Reading a Nanobody Interface, One Change at a Time

How does a small protein hold on to a surface that is greasy in one place and charged or polar a few steps away? Oily side chains can shelter against the greasy parts, but each polar group buried along the way needs a partner. That is the problem posed by this site on a DUF6296 family protein from Kitasatospora. The binder is a nanobody, a single antibody domain that reaches its target mainly through three loops, CDR1, CDR2 and CDR3.

Target sequence: MHAMHQTYLITFPGPVGAHAPQPQATVTATGELSPFGNPVYSDPAGTLRVEITPGGHACLLTPGPDGPLHAQPLD
Starting nanobody sequence: QVQLQESGGGLVQAGGSLRLSCAASGTTLSQFMTGWYRQAPGKERELVASIFPDGSTNYADSVKGRFTISRDNAKNTVYLQMNSLKPEDTAVYYCAVRTLGYPSSFLAGIYWGQGTQVTVSS

A model of the two together, with the target as the first chain:
């Protein structure tokens, strides 16, 4: 039952030493699974793709920071 | 320069247990998706189990309840505990890690170990 949601808000780490809010992006379900078995989500342009782990974290499939990102359901 | 070394395979009777190990160098496994695949003769390589940076796991239906993937971050090693083995589990088992390029100039890829043979006799 992990990753049942259609839409997630992804929060990225901010620049080191910055006080600005962390960058965020909205992704929606693509219907496909990653090679490691997680559902794949994407932004509308297809330039940000993530998989959502059973633990509720997003892991990038496209270039970006390493490690899991915070994923908050929006639906 | 990522290197994965599997060990722990062998011949075992049905109902027995084995523990596979995948020791990594050139990467930190806790930061990436790591998994075990297997390939039996004449069959496609299939995902068996995965472990993710947040510690969550996935399993193929055929192994749920019998196999357990785990990670020891201090040893940079991922394990597959295989219990209640069946002849159908006979295959070469491969450790794999999916790295993502960082900075964006690197291509994402899957690095594979050499494989370790598991043979389950009836």

Residues are numbered sequentially along each chain. The site mixes strands and loops: target F36, C59, L60 and L61 offer greasy surface, target P35, P54 and P68 add firm nonpolar edges, and target E51, D66, N38 and H57 bring charge or polarity. The structures and the effects on binding described here are all computed predictions; none has been measured. Each design below makes one change to the running best, so pause at each question and guess.

1. The starting design has no placement on the target that the model trusts, so the contacts of binder Q31, in CDR1, cannot be read. Q31K swaps a neutral polar side chain for a long, positively charged one. What does that do? Prediction: the change is expected to help greatly, and K31 joins the running best. The model now settles on a placement, with K31 resting against target D66. Attraction between opposite charges is a likely contributor.

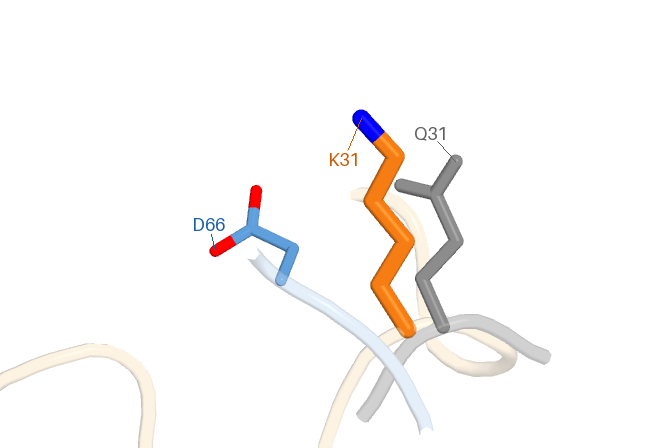
Q31K in CDR1, with the old side chain in gray, the new one in orange and target D66 in blue. Here and below, any dashes link polar atoms that lie close in one sampled model; the text follows the consensus of the predictions, so the two can differ.

2. Two positions along CDR1, binder M33 lies against target F36, E51 and C59. M33N replaces its flexible, oily side chain with a shorter, polar one. Does the site accept it? Prediction: the design ranks far worse, and M33 stays. No trustworthy placement remains, so N33 has no contacts to report. Probably a polar amide is a poor substitute for a greasy side chain beside F36 and C59.

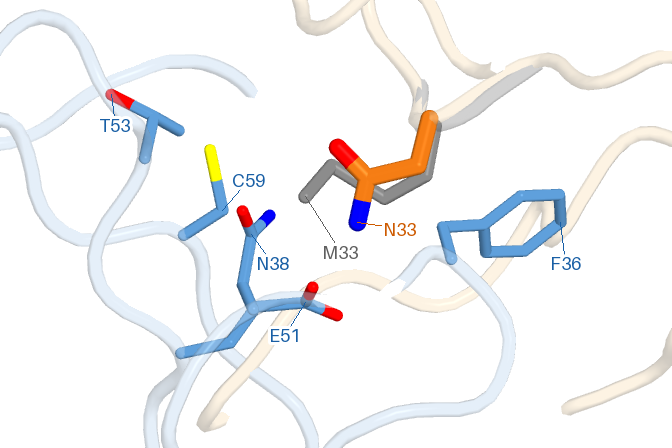
M33N laid onto the earlier design's pose, with target F36, N38, E51, T53 and C59.

3. In CDR2, binder F52 nestles against target F36, N38, T53 and P54. F52Y keeps the aromatic ring and adds a hydroxyl group. Is so small an addition tolerated? Prediction: it is predicted to be strongly deleterious, so F52 is kept. The model loses its reliable placement. The extra polar group may sit badly in a contact that a plain ring fills, though the lost pose prevents a direct check.

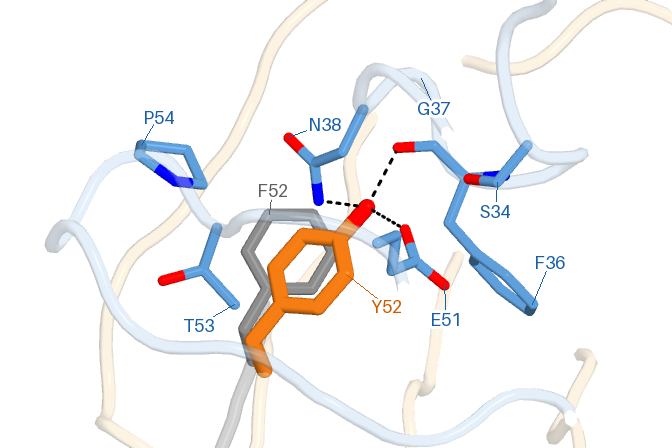
F52Y in CDR2, with target S34, F36, G37, N38, E51, T53 and P54.

4. Binder L100, in CDR3, only grazes target L61. L100G removes the whole side chain. How much is lost? Prediction: the change is predicted to be neutral, and the running best keeps L100. G100 makes no lasting contact with the target, while binder N58, in CDR2, gains a hydrogen bond to target N38. Since L100 touches so little to begin with, its side chain probably has little to lose.

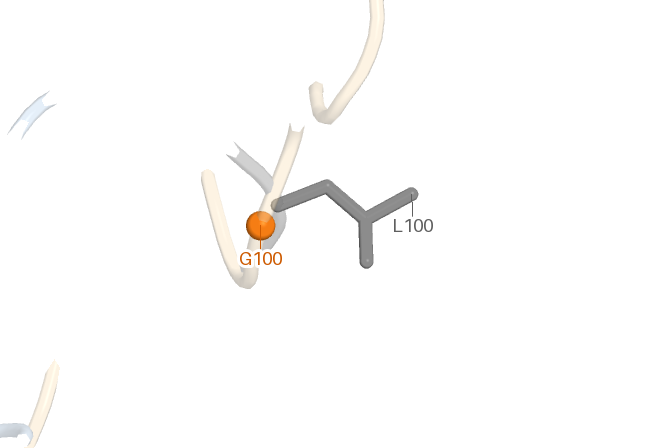
L100G in CDR3, where no target residue is close enough to be drawn.

5. Binder D54, in CDR2, hydrogen-bonds to target T53 and H57 and also lies against both of them and target P68. D54Q gives a longer side chain that is still polar but has no charge. Can it take over? Prediction: the design underperforms in silico by a wide margin, and D54 remains. There is no dependable pose from which to read Q54's contacts. Lost charge and added length are both plausible causes, and this change cannot separate them.

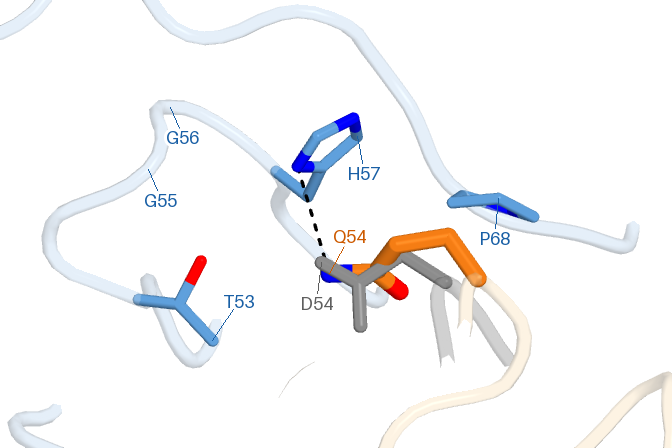
D54Q in CDR2, with target T53, G55, G56, H57 and P68.

6. D54E starts from the same contacts with target T53, H57 and P68. It keeps the negative charge but makes the side chain one carbon longer. Is charge enough? Prediction: this change is expected to hurt badly, so the running best is unchanged. Again the placement becomes unreliable. Charge alone does not seem to satisfy this spot; the extra length is the likely problem.

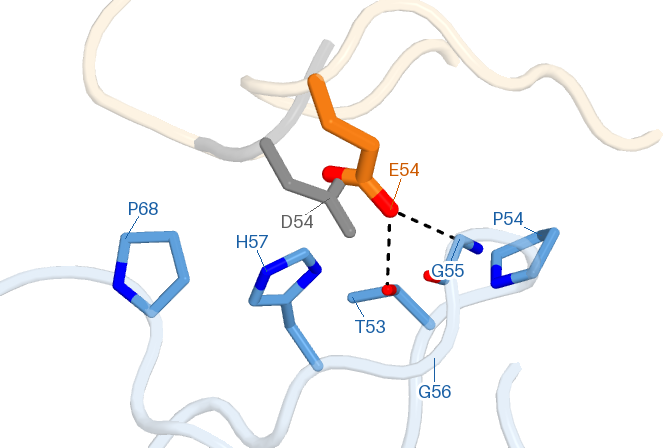
D54E in CDR2, with target T53, P54, G55, G56, H57 and P68.

7. Binder T28, near the start of CDR1, has no lasting contact with the target. T28I exchanges a small polar side chain for a larger, oily one. Does the added grease find a partner? Prediction: the design ranks about level with the running best, which keeps T28. I28 makes no lasting contact either. A position that stays clear of the target has little direct say in binding, which fits the result.

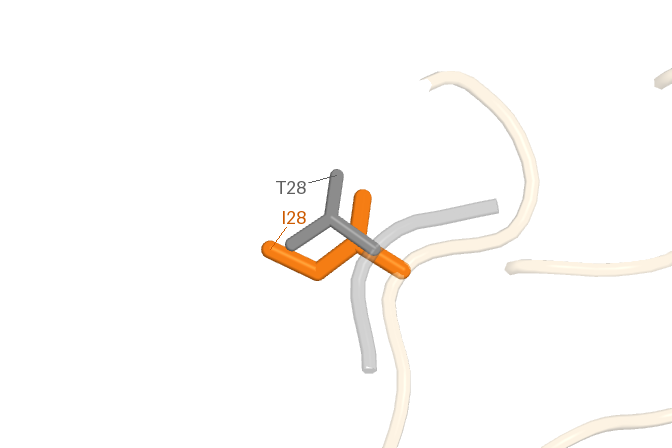
T28I in CDR1, where no target residue is close enough to be drawn.

8. Back at binder D54, with its hydrogen bonds to target T53 and H57 and its contact with P68, D54N keeps nearly the same size but gives up the charge. Is the right size enough? Prediction: the design ranks far worse, and D54 holds its place. No confident arrangement survives for N54. Matching the size without the charge appears insufficient, just as matching the charge without the size does.

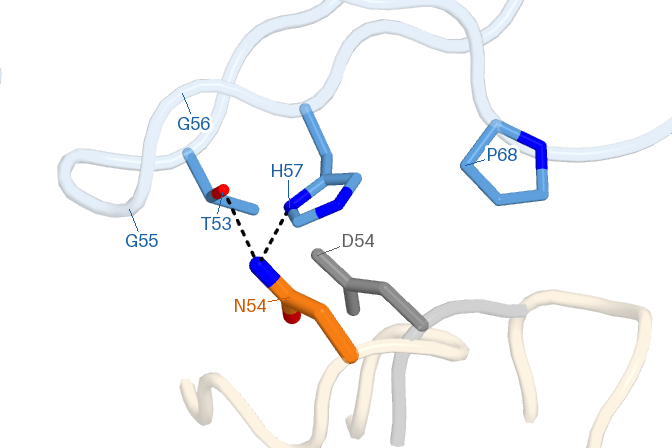
D54N in CDR2, with target T53, G55, G56, H57 and P68.

9. Binder Y102, in CDR3, makes only marginal contact with target L61. Y102V trades a large aromatic side chain for a small, oily one. Does such a light touch matter? Prediction: the change is predicted to be strongly deleterious, so Y102 stays. The model can no longer place the binder with confidence. The faint contact with L61 does not explain so large a loss, and the cause remains open.

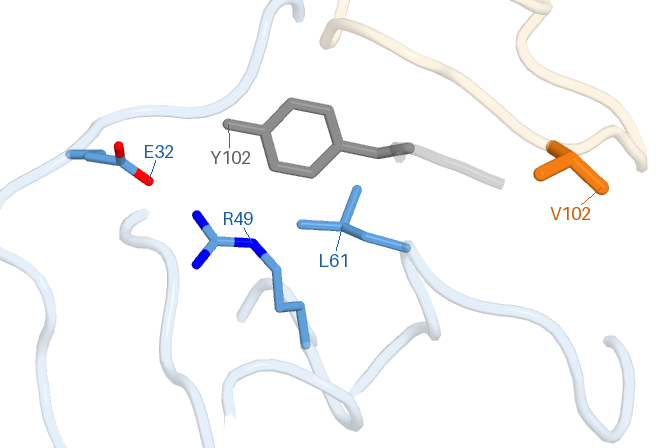
Y102V laid onto the earlier design's pose, with target E32, R49 and L61.

10. Its neighbor, binder G101, brushes target L61 and T62. G101I puts a bulky, oily side chain where there was none. Is there room for it? Prediction: the design underperforms in silico by a large margin, and the running best retains G101. The pose is no longer trustworthy. Added bulk may crowd the loop or the nearby target surface, but the contacts alone cannot settle which.

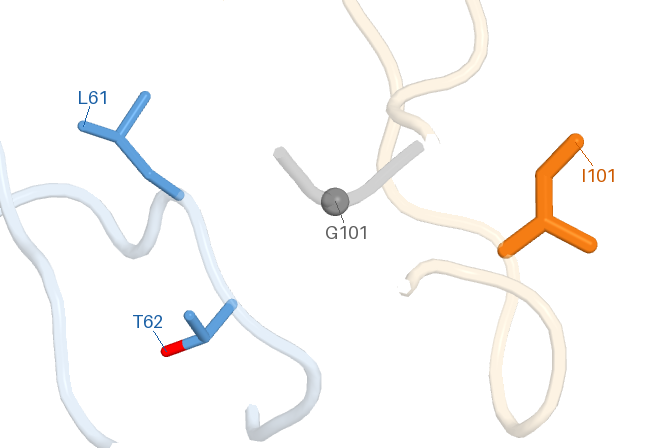
G101I laid onto the earlier design's pose, with target L61 and T62.

11. Binder M33 again faces target F36, E51 and C59. M33F stays greasy but replaces a flexible chain with a rigid aromatic ring. Will any oily side chain do? Prediction: it is expected to hurt badly, so M33 is kept. F33 leaves the model without a reliable placement. Greasiness by itself seems not to be enough here; the ring's different size and shape may be what fails to fit.

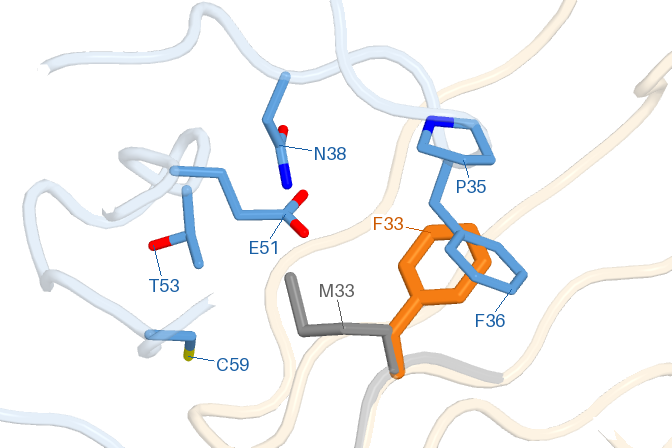
M33F laid onto the earlier design's pose, with target P35, F36, N38, E51, T53 and C59.

12. Binder S50, at the start of CDR2, hydrogen-bonds to the backbone of target F36 and lies against that residue. S50I brings a larger side chain with no polar group. Which counts for more, the grease or the hydrogen bond? Prediction: the design ranks far worse, and S50 remains. No firm pose is left to examine. I50's side chain cannot make the hydrogen bond that S50 makes, a likely part of the loss.

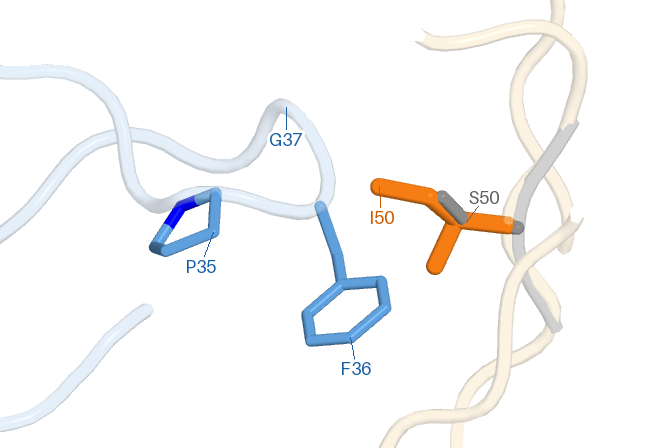
S50I laid onto the earlier design's pose, with target P35, F36 and G37.

13. Binder F106, in CDR3, leans on target E32. F106G strips away the aromatic ring and leaves no side chain. Can the loop do without it? Prediction: the change is predicted to be strongly deleterious, and the running best keeps F106. Confidence in the placement disappears. Losing the ring's bulk plausibly matters, although one contact with E32 is thin evidence for so large an effect.

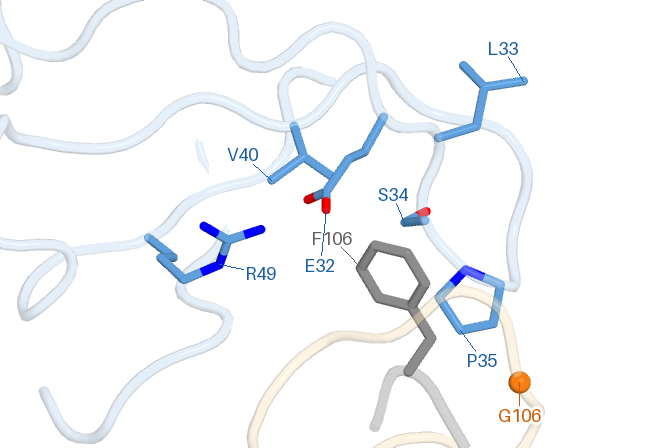
F106G laid onto the earlier design's pose, with target E32, L33, S34, P35, V40 and R49.

14. At binder D54, which hydrogen-bonds to target T53 and H57 and also touches P68, D54S offers a shorter side chain that is polar but uncharged. Is a small polar group sufficient? Prediction: the design underperforms in silico by a wide margin, so D54 stays. The model finds no placement it can trust. S54 lacks both the charge and the reach of D54, and either shortfall could contribute.

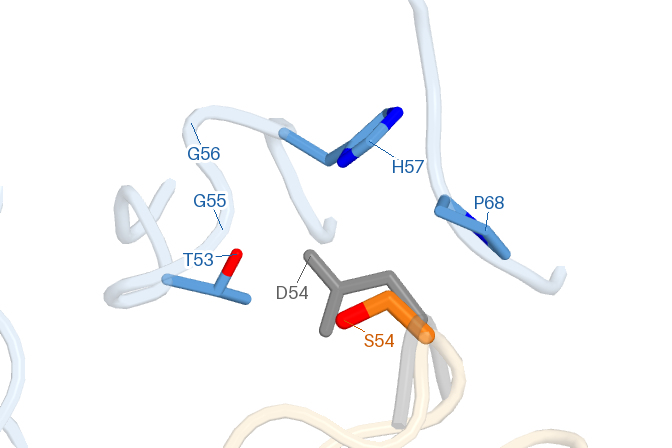
D54S laid onto the earlier design's pose, with target T53, G55, G56, H57 and P68.

15. Binder S50, still bonded to the backbone of target F36, now meets S50P, which brings a rigid ring and no hydroxyl. Does this compact replacement work? Prediction: it is expected to hurt badly, and S50 is retained. The reliable pose is gone. Like I50, P50 has no side-chain group able to replace the lost hydrogen bond, which is the simplest reading of both results.

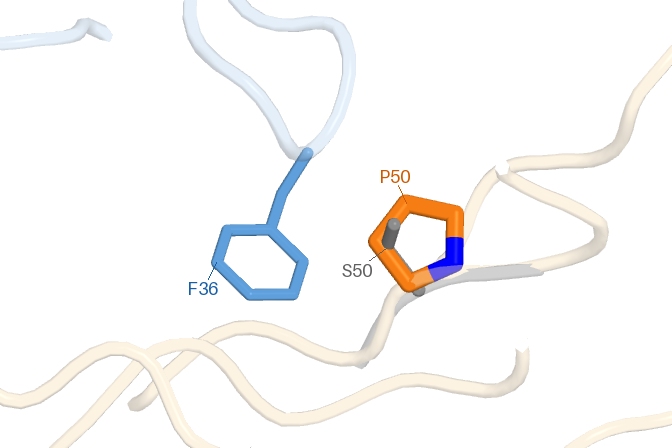
S50P laid onto the earlier design's pose, with target F36.

16. Binder P53, in CDR2, sits against target C59 and P68. P53N swaps a compact nonpolar ring for a polar amide. What becomes of the two contacts? Prediction: the design ranks worse, and P53 stays in the running best. N53 still rests on P68 but no longer on C59. A polar side chain is probably a weaker match for this largely nonpolar pair.

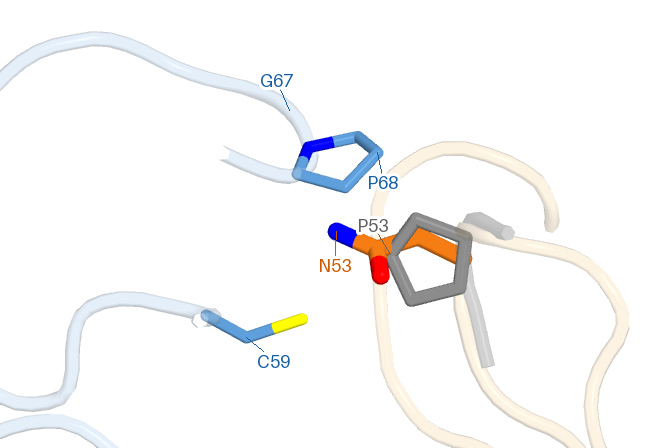
P53N in CDR2, with target C59, G67 and P68.

17. Binder F32, in CDR1 beside K31, lies against target D66. F32S replaces a large aromatic ring with a small polar side chain. Is that contact worth keeping? Prediction: the change is predicted to be highly beneficial, and S32 joins K31 in the running best. S32 makes no lasting contact with the target, so the gain does not come from a new touch there. Removing an oily ring from beside a charged residue may relieve a poor match.

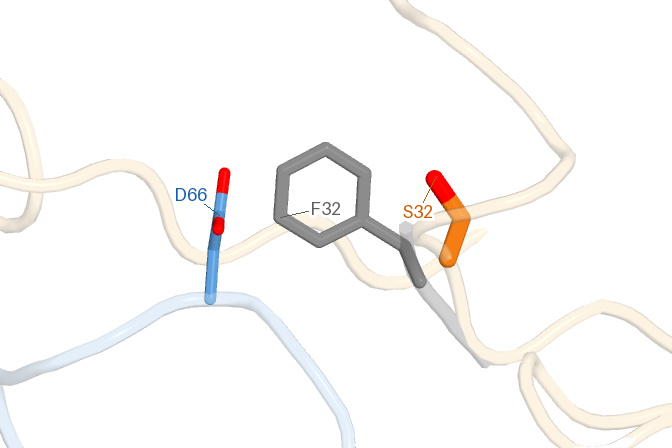
F32S in CDR1, with target D66.

18. In this updated running best, binder D54 still hydrogen-bonds to target T53 and H57 and lies against both, though its contact with P68 is no longer seen. D54L offers a side chain of similar size that is entirely nonpolar. Can grease stand in for charge? Prediction: the design ranks far worse, so D54 is kept. No dependable placement remains. L54 cannot form the hydrogen bonds that D54 makes, a likely reason for the drop.

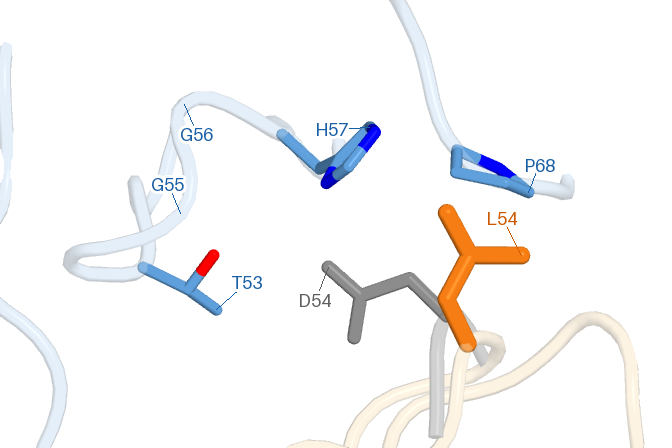
D54L in CDR2, with target T53, G55, G56, H57 and P68.

The overall best is therefore the design carrying Q31K and F32S, which ranks far better than the starting design. Its modelled interface is held with moderate confidence.

Final nanobody sequence: QVQLQESGGGLVQAGGSLRLSCAASGTTLSKSMTGWYRQAPGKERELVASIFPDGSTNYADSVKGRFTISRDNAKNTVYLQMNSLKPEDTAVYYCAVRTLGYPSSFLAGIYWGQGTQVTVSS

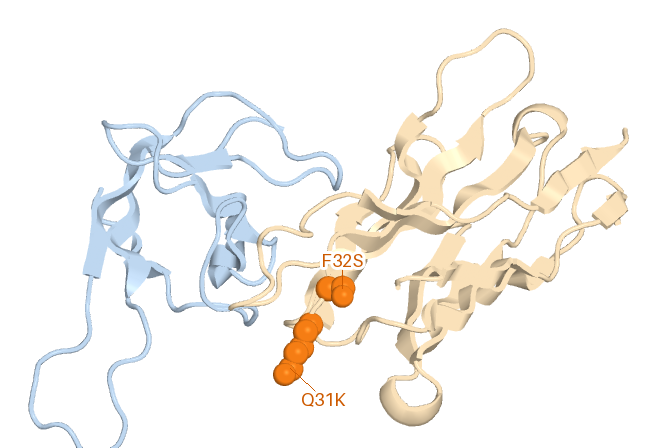
The whole final complex, with the target in pale blue, the binder in pale orange and the side chains changed from the start shown as orange spheres.

What does this target want from a binder? The predictions favor a CDR2 that combines grease with precise polar contacts. Binder F52 supplies a plain aromatic ring for target F36, N38, T53 and P54, and even an added hydroxyl is disfavored. Binder P53 suits the nonpolar surface of target C59 and P68. Binder S50 should keep its small, hydrogen-bonding side chain for the backbone of target F36. Binder D54 is the strictest position: longer, shorter, uncharged and oily replacements all fare far worse, which favors aspartate's particular pairing of charge and length opposite target T53 and H57.

In CDR1, the predictions favor a flexible, oily M33 against target F36, E51 and C59, rather than a polar amide or a rigid ring. Near target D66, a positive charge at position 31 and a small polar residue at 32 look better than the original pair. Each change helps in its own step, but F32S is tested only with K31 present, and K31's contact with D66 is not among the steady contacts of the final model. The charge explanation therefore stays tentative.

CDR3 also contributes. Binder R98 forms a salt bridge with target E51, hydrogen-bonds to the backbone of target L60 and lies against F36, so a positive, long side chain looks well suited there, though no replacement is tested. The predictions favor keeping G101, Y102 and F106, even though their target contacts are too few to explain why. T28 and L100 appear more forgiving, at least toward the single change tried at each.

What the predictions advise against is polar substitution in the greasy contacts, loss of the hydrogen-bonding groups at S50 and D54, added bulk at G101, and an oily ring set against D66.